Side-chain replacements in a nanobody against a Death on curing protein

The target, Death on curing protein from Sporolactobacillus (possibly one domain of it): MTTYLTKGQIVYLNAFLIKRYSSSEDIGIKEPNLLDSAINRPKQSAFGEEAYKTLFEKSAALFQSLAQNHPFYNANKRTAYAALKAFLLQNGYSIEAEQQEKEDFTVKISDQENKVGINEISIWIENHSISKS

The starting binder, a nanobody: EVQLVESGGGLVQAGGFLRLSCELRGSTLSDSHMAWFRQAPGKEREFVAGMPYGSFILEFVKGRFTISRDNAKSTVYLQMSSLKPEDTAIYFCARPEMDDDDDFAPLIIYWGRGTQVTVSS

The predicted pose of the binder on its target:
Amino acid sequence: MTTYLTKGQIVYLNAFLIKRYSSSEDIGIKEPNLLDSAINRPKQSAFGEEAYKTLFEKSAALFQSLAQNHPFYNANKRTAYAALKAFLLQNGYSIEAEQQEKEDFTVKISDQENKVGINEISIWIENHSISKS
Amino acid sequence: EVQLVESGGGLVQAGGFLRLSCELRGSTLSDSHMAWFRQAPGKEREFVAGMPYGSFILEFVKGRFTISRDNAKSTVYLQMSSLKPEDTAIYFCARPEMDDDDDFAPLIIYWGRGTQVTVSS
Repeated sequence: MTTYLTKGQIVYLNAFLIKRYSSSEDIGIKEPNLLDSAINRPKQSAFGEEAYKTLFEKSAALFQSLAQNHPFYNANKRTAYAALKAFLLQNGYSIEAEQQEKEDFTVKISDQENKVGINEISIWIENHSISKS
Repeated sequence: EVQLVESGGGLVQAGGFLRLSCELRGSTLSDSHMAWFRQAPGKEREFVAGMPYGSFILEFVKGRFTISRDNAKSTVYLQMSSLKPEDTAIYFCARPEMDDDDDFAPLIIYWGRGTQVTVSS
């Protein structure tokens, strides 16, 4: 059974990351409806069937939505990756990638004009994930 | 075993003051990430304030609430002033467990039992 992140957890991550890495930037939710949309996307279903069936597809949906929707005033990309990592850890996986590689991929998926699909994102996540047992 | 014990809640008139306390047991407070959350009836638990790297507080309570700690007493405080009826909630102390990675990701949030704050108009 999938354990989902709450809005409170993601807001905490955003606030923490700003204070740690960019403390002069404003903390806050810029677009509350876009934050709610991102948080709920992994849970979506249609015609009685989940839209995102695997853990990695669910994590991809969350990651992409936070990176693209820009729900916070600041640190949206960093928060998106931190939320991805937290989501996977709560579900028994550790994601590990070189710093440059994770930055490049986060930027790539943030581009609404260049549509990277959920399948491609989920494959990348799965390939970099290690089961925690 | 990490344990969090909240106290200081109660019934208070609008415009009043309360100081919530959270004692941390089973871990060292000086190295701990600590936060306050609250949950109003019928709503999801929401983040209110946190530390370290300086205190940080969300806009809806900025200027009214402050977070602080006393390492000698292993206690974190939430000082609440200018209280409003919409601040009525159960307030939870929380300790997120952070990994050492640069992209912090809490594995577990340890919760206290919560302390009720009721603000009458």

The site was mostly helical. One target helix presented the aromatic side chains Tyr12 and Phe16, followed by the basic Lys19 and Arg20, while another helical stretch carried Lys85, Ala86 and Leu89. At the start, binder Ala35, Phe37, Phe47 and Pro96 gathered around target Tyr12, binder His33, Tyr53 and Met98 met target Phe16, and binder Phe56 touched both rings.

Nothing was measured in a laboratory: all structures, contacts and outcomes were computed predictions. Nanobody residues are numbered sequentially, not by an antibody scheme. Each step was made on, and compared with, the current lead, meaning the best design up to that point.

1. Ala105His/Pro106Ile, in CDR3, was predicted to bind far worse than the starting design. Binder Ala105 had grazed target Leu13, Ala82 and Lys85, and Pro106 had grazed target Ala86. The larger side chains may have fitted poorly, but the variant could not be placed reliably, so the cause remained unknown.

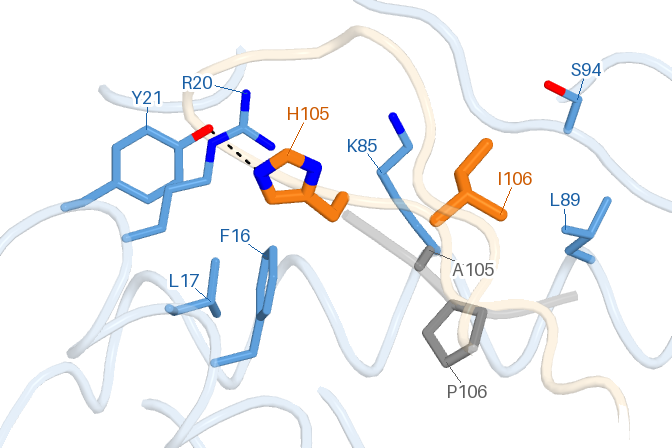
Ala105His/Pro106Ile is shown with target residues including Phe16, Leu17, Lys85 and Leu89, with old side chains gray, new ones orange and the target's blue. Throughout, dashed lines are the polar contacts of just the one model drawn; only those that persist from model to model count as bonds in the text.

2. Phe56Tyr, in CDR2, underperformed the starting design in silico. The phenylalanine had lain against target Tyr12, Ala15, Phe16 and Lys19. Burying a hydroxyl can be costly, and perhaps was in this background, but there was no trustworthy structure of the variant to examine.

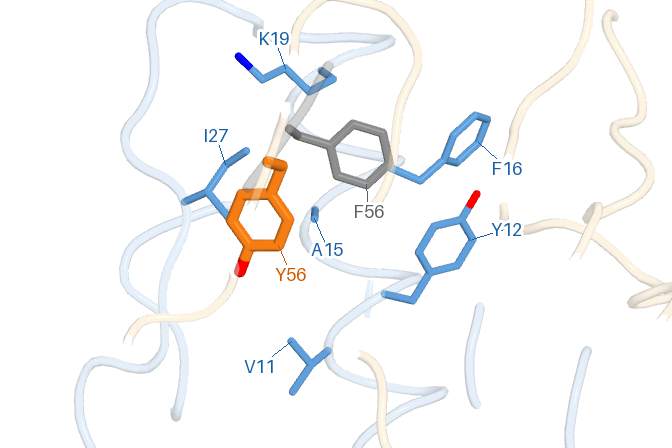
Phe56Tyr is shown with target Val11, Tyr12, Ala15, Phe16, Lys19 and Ile27.

3. Phe56Tyr/Ala105Pro was also a poorer predicted binder. Putting a rigid proline at the lightly engaged position 105 did not rescue the tyrosine variant, and the binding geometry was again uncertain. The starting design remained the current lead.

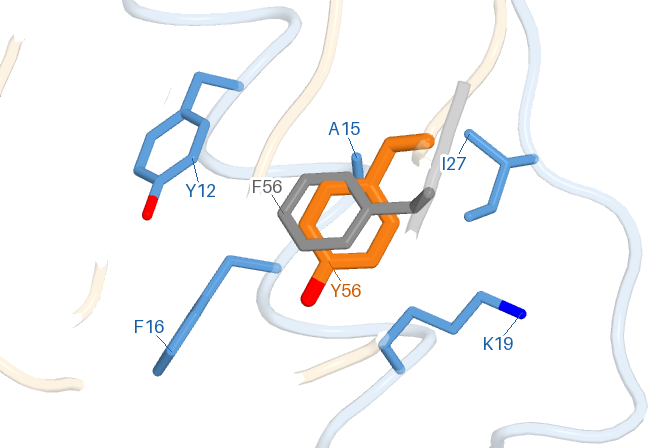
Phe56Tyr, one replacement of this pair, appears with target Tyr12, Ala15, Phe16 and Lys19.

4. Pro52Ser, in CDR2, was predicted to stabilize the complex greatly and gave a new lead. The proline had made no consistent contact, whereas the serine rested against target Phe16, which binder Phe56 no longer touched. Binder Phe47 also reached target Gly8, and binder Phe104 reached target Tyr21. Removing proline's backbone restraint plausibly let the loop settle with a small side chain beside the aromatic ring.

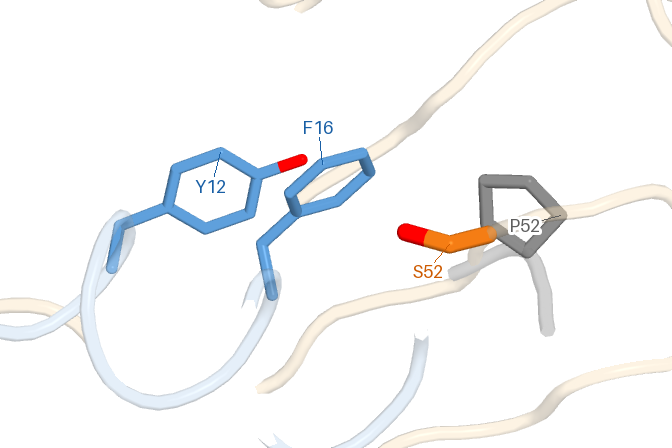
Pro52Ser is shown with target Tyr12 and Phe16.

5. Leu58Met/Ala105Leu outperformed the current lead in silico, and both replacements were kept. Leu58 had no persistent contact in that lead, but methionine reached target Val11. Ala105 had only brushed target Ala82 and Ala86, while leucine sat against target Leu17 and Ala82. Hydrogen bonds also appeared from binder Glu44 to the target Lys7 backbone, and from the binder Asp103 backbone to target Arg20. Better coverage of nonpolar surface probably helped, although neither replacement was tested alone.

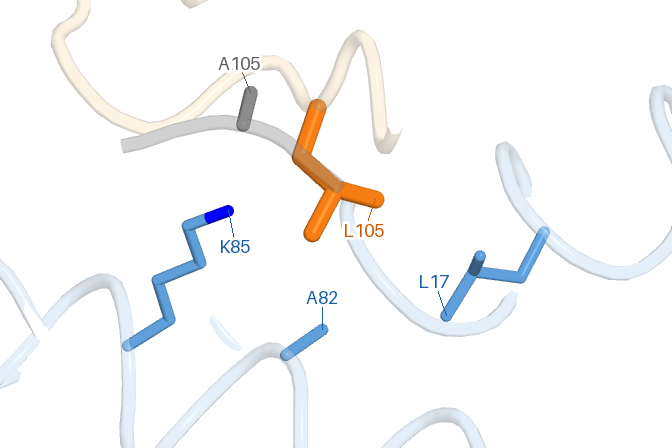
Ala105Leu is shown with target Leu17, Ala82 and Lys85.

6. Phe56Met was about level with the current lead by the score and was not adopted. Methionine touched the same target residues as the ring had in this lead: Ala15, Lys19 and Ile27. A flexible hydrophobic chain apparently sufficed for that set of contacts.

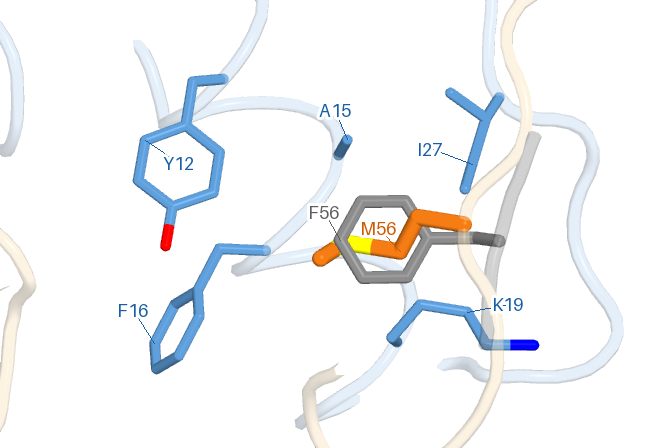
Phe56Met is shown with target Tyr12, Ala15, Phe16, Lys19 and Ile27.

7. Ile57Tyr/Pro106Ser was a better predicted binder and became the current lead. Tyr57 just reached target Ile27, where isoleucine had lacked a lasting contact. Pro106 had covered target Tyr12, Leu13 and Phe16, whereas serine merely skimmed target Leu89. Binder Leu105 now occupied the proline's former patch, binder Phe56 regained target Tyr12 and Phe16, and binder Asp103 formed a salt bridge with target Arg20. Some contacts went, including the Glu44 hydrogen bond. Since the new side chains touched so little, the pair's benefit probably came from rearranging their neighbours.

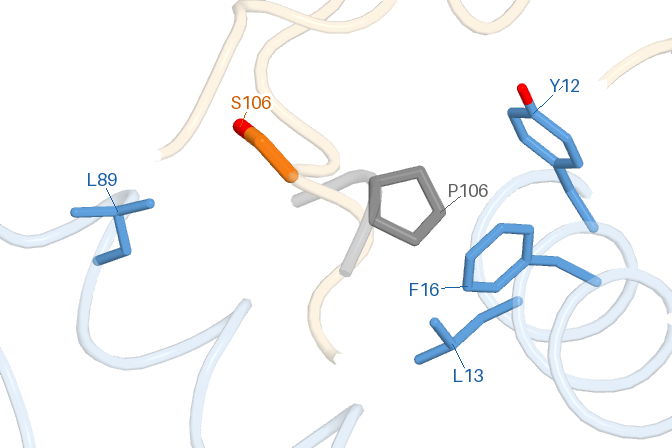
Pro106Ser is shown with target Tyr12, Leu13, Phe16 and Leu89.

8. Asp103Pro/Ile108Leu, in CDR3, was predicted to destabilize the complex and was dropped. Proline met target Phe16 but could not reproduce the aspartate's salt bridge to target Arg20 or its hydrogen bond to target Tyr21. Leu108 lost the isoleucine's hold on target Leu89 and Gln90. Either loss could have accounted for the result.

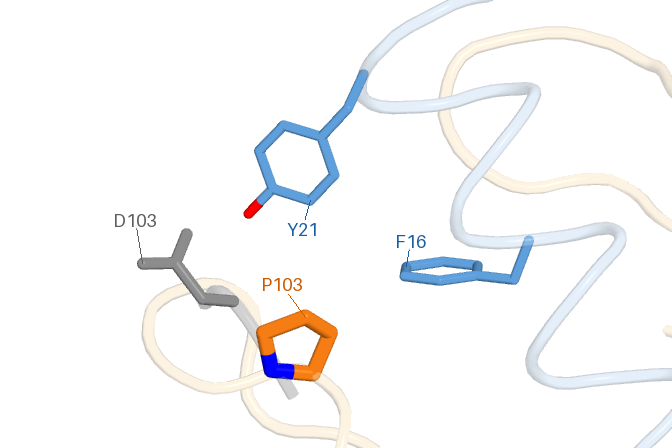
Asp103Pro is shown with target Phe16 and Tyr21, with the old binder superimposed on the new pose.

9. Phe56Leu was far inferior to the current lead by the score. Leucine retained target Ala15 and Lys19 but not Tyr12 and Phe16, and the salt bridges from binder Asp101 and Asp103 to target Lys85 and Arg20 disappeared. A short, branched chain seemed unable to span this patch. Methionine, tolerated in step 6, has a longer reach and was tested in a lead where position 56 did not contact those rings.

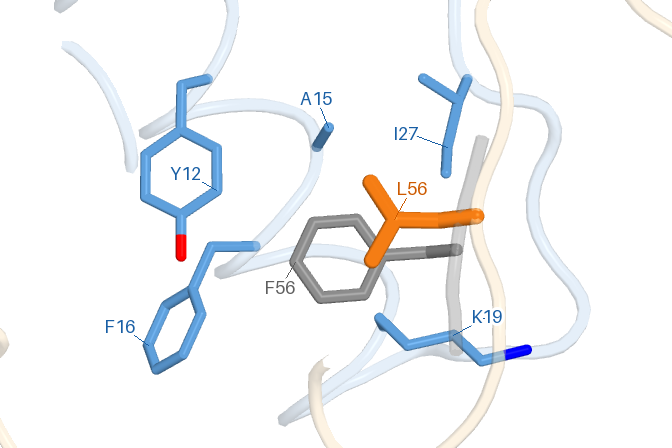
Phe56Leu is shown with target Tyr12, Ala15, Phe16 and Lys19.

10. With Gly54Ser/Phe104Val, the nanobody was predicted to bind worse, so the lead stood. Position 54 grazed target Lys19 both before and after. Phe104 had spread across target Lys85, Ala86 and Leu89, while valine met only target Ala82, and the salt bridge to target Arg20 was lost. Removing the broad ring was the likelier cause, though it was not isolated.

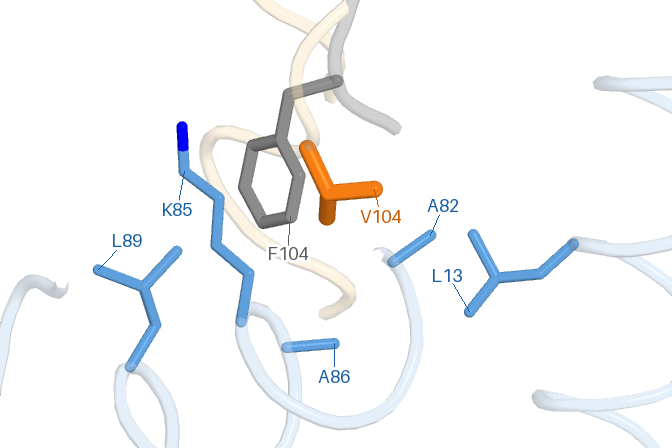
Phe104Val is shown with target Ala82, Lys85, Ala86 and Leu89.

11. Ser52Asn underperformed the current lead in silico. Asparagine made only glancing contact with target Phe16, and CDR3 lost its salt bridge to target Lys85 and the packing of Phe104 and Ile108 against target Leu89. Taken with step 4, this suggested that position 52 suited a residue that was both small and free of proline's rigidity.

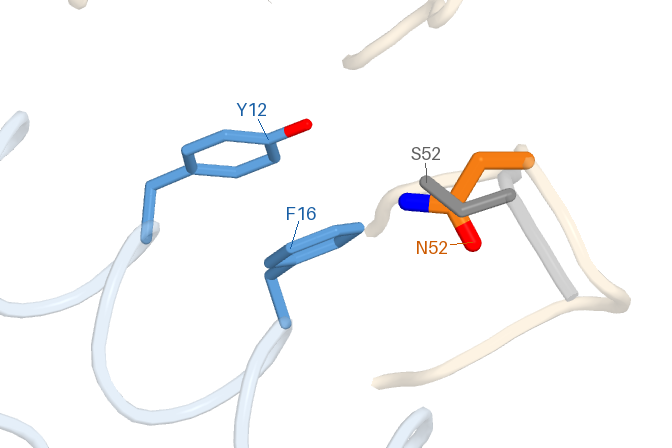
Ser52Asn is shown with target Tyr12 and Phe16.

12. Phe56Tyr/Ile108Met left predicted binding essentially unchanged and was not carried forward. Tyrosine preserved the contacts with target Tyr12, Ala15, Phe16 and Lys19, and methionine those with target Leu89 and Gln90. The contrast with steps 2 and 3 suggested that tolerance of the hydroxyl depended on the rest of the binder, although compensation by Met108 could not be excluded.

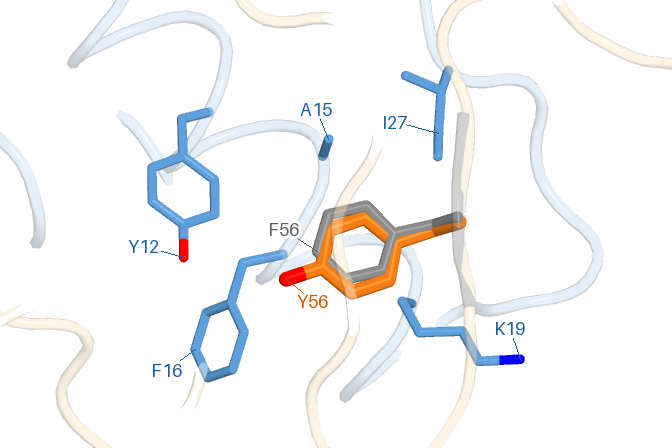
Phe56Tyr is drawn beside target Tyr12, Ala15, Phe16, Lys19 and Ile27.

13. Asp101Glu/Leu107Tyr made a poorer predicted binder and was set aside. Glutamate kept the negative charge but not the salt bridge to target Lys85. Tyrosine still lay against target Leu5, Gln9, Leu13 and Ala86, yet lacked the backbone hydrogen bonds that Leu107 had made to target Gln9 and Gln90. Either larger side chain may have disturbed polar contacts that needed precise spacing.

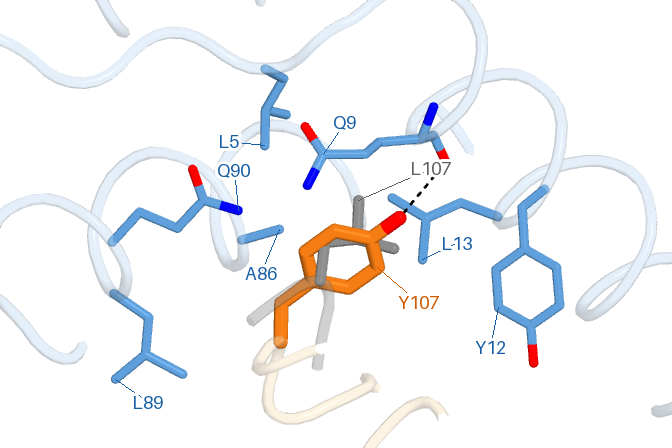
Leu107Tyr is shown with target residues including Leu5, Gln9, Leu13, Ala86 and Gln90.

14. Tyr53Ser/Pro96Tyr was predicted to destabilize the complex severely and was discarded. Serine gave up the contacts of Tyr53 with target Phe16 and Arg20. Position 96 still touched target Tyr12, but binder Phe37 no longer did. Lost aromatic packing in CDR2, crowding around target Tyr12, or both may have been responsible.

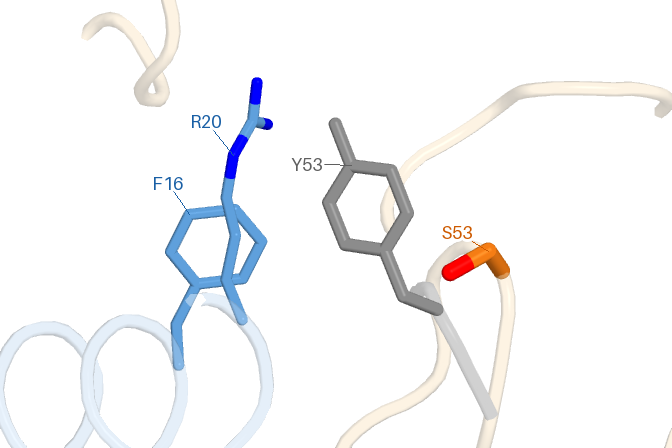
Tyr53Ser is shown with target Phe16 and Arg20.

15. Tyr57Trp/Asp101Leu underperformed the current lead by a wide margin in silico. Where tyrosine had only brushed target Ile27, tryptophan covered it along with target Tyr12, Ala15, Phe16 and Lys19. However, the nanobody shifted, and its Ser52 and Tyr53 came away from target Phe16. Leu101 could not form the salt bridge to target Lys85. Extensive contact by one residue apparently did not repay the losses elsewhere.

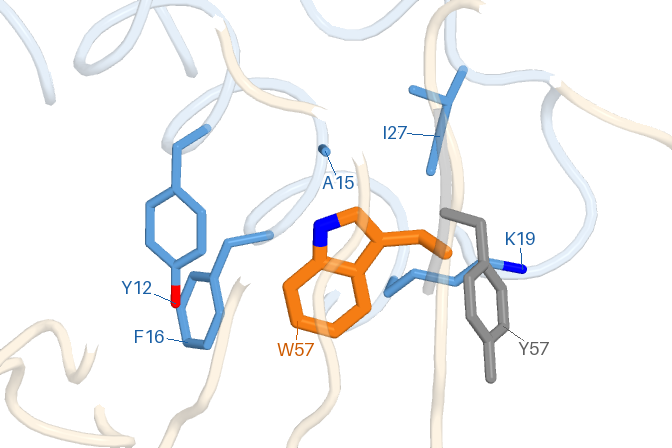
Tyr57Trp is shown with target Tyr12, Ala15, Phe16, Lys19 and Ile27.

The best design overall was the lead from step 7, carrying Pro52Ser/Ile57Tyr/Leu58Met/Ala105Leu/Pro106Ser. It was predicted to bind far better than the start, with a confidently modelled interface.

Its sequence: EVQLVESGGGLVQAGGFLRLSCELRGSTLSDSHMAWFRQAPGKEREFVAGMSYGSFYMEFVKGRFTISRDNAKSTVYLQMSSLKPEDTAIYFCARPEMDDDDDFLSLIIYWGRGTQVTVSS

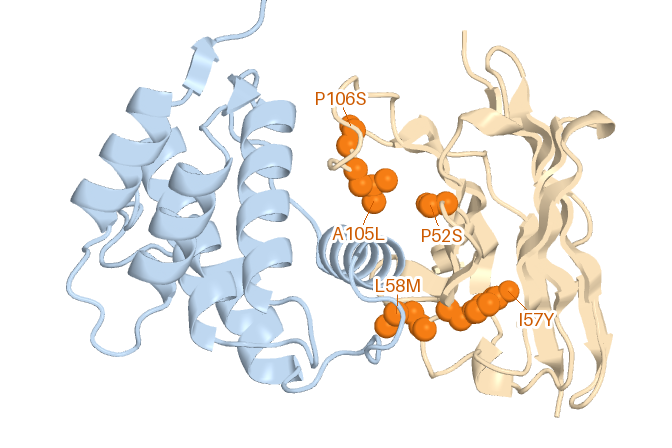
The final complex is shown with the target pale blue, the binder pale orange and side chains that differ from the start as orange spheres.

Against this target, the predictions favored a largely aromatic and hydrophobic enclosure of target Tyr12 and Phe16, built from binder His33, Ala35, Phe37, Phe47, Tyr53, Phe56, Pro96 and Leu105, with Met58 on nearby target Val11. Binder position 52 did best with a small serine, the only gain traced to a single replacement. Position 56 needed reach, which phenylalanine supplied and which methionine or tyrosine matched in particular backgrounds.

In CDR3, they favored a broad ring at 104 and hydrophobic chains at 107 and 108 over the target surface around Leu13, Ala86 and Leu89. Aspartates at 101 and 103 paired with target Lys85 and Arg20. The predictions argued against proline or asparagine at 52 and leucine at 56. Less certainly, because the replacements came in pairs, they also argued against shrinking the rings at 53 and 104, replacing either aspartate, or adding further bulk at 57, 96 or 107.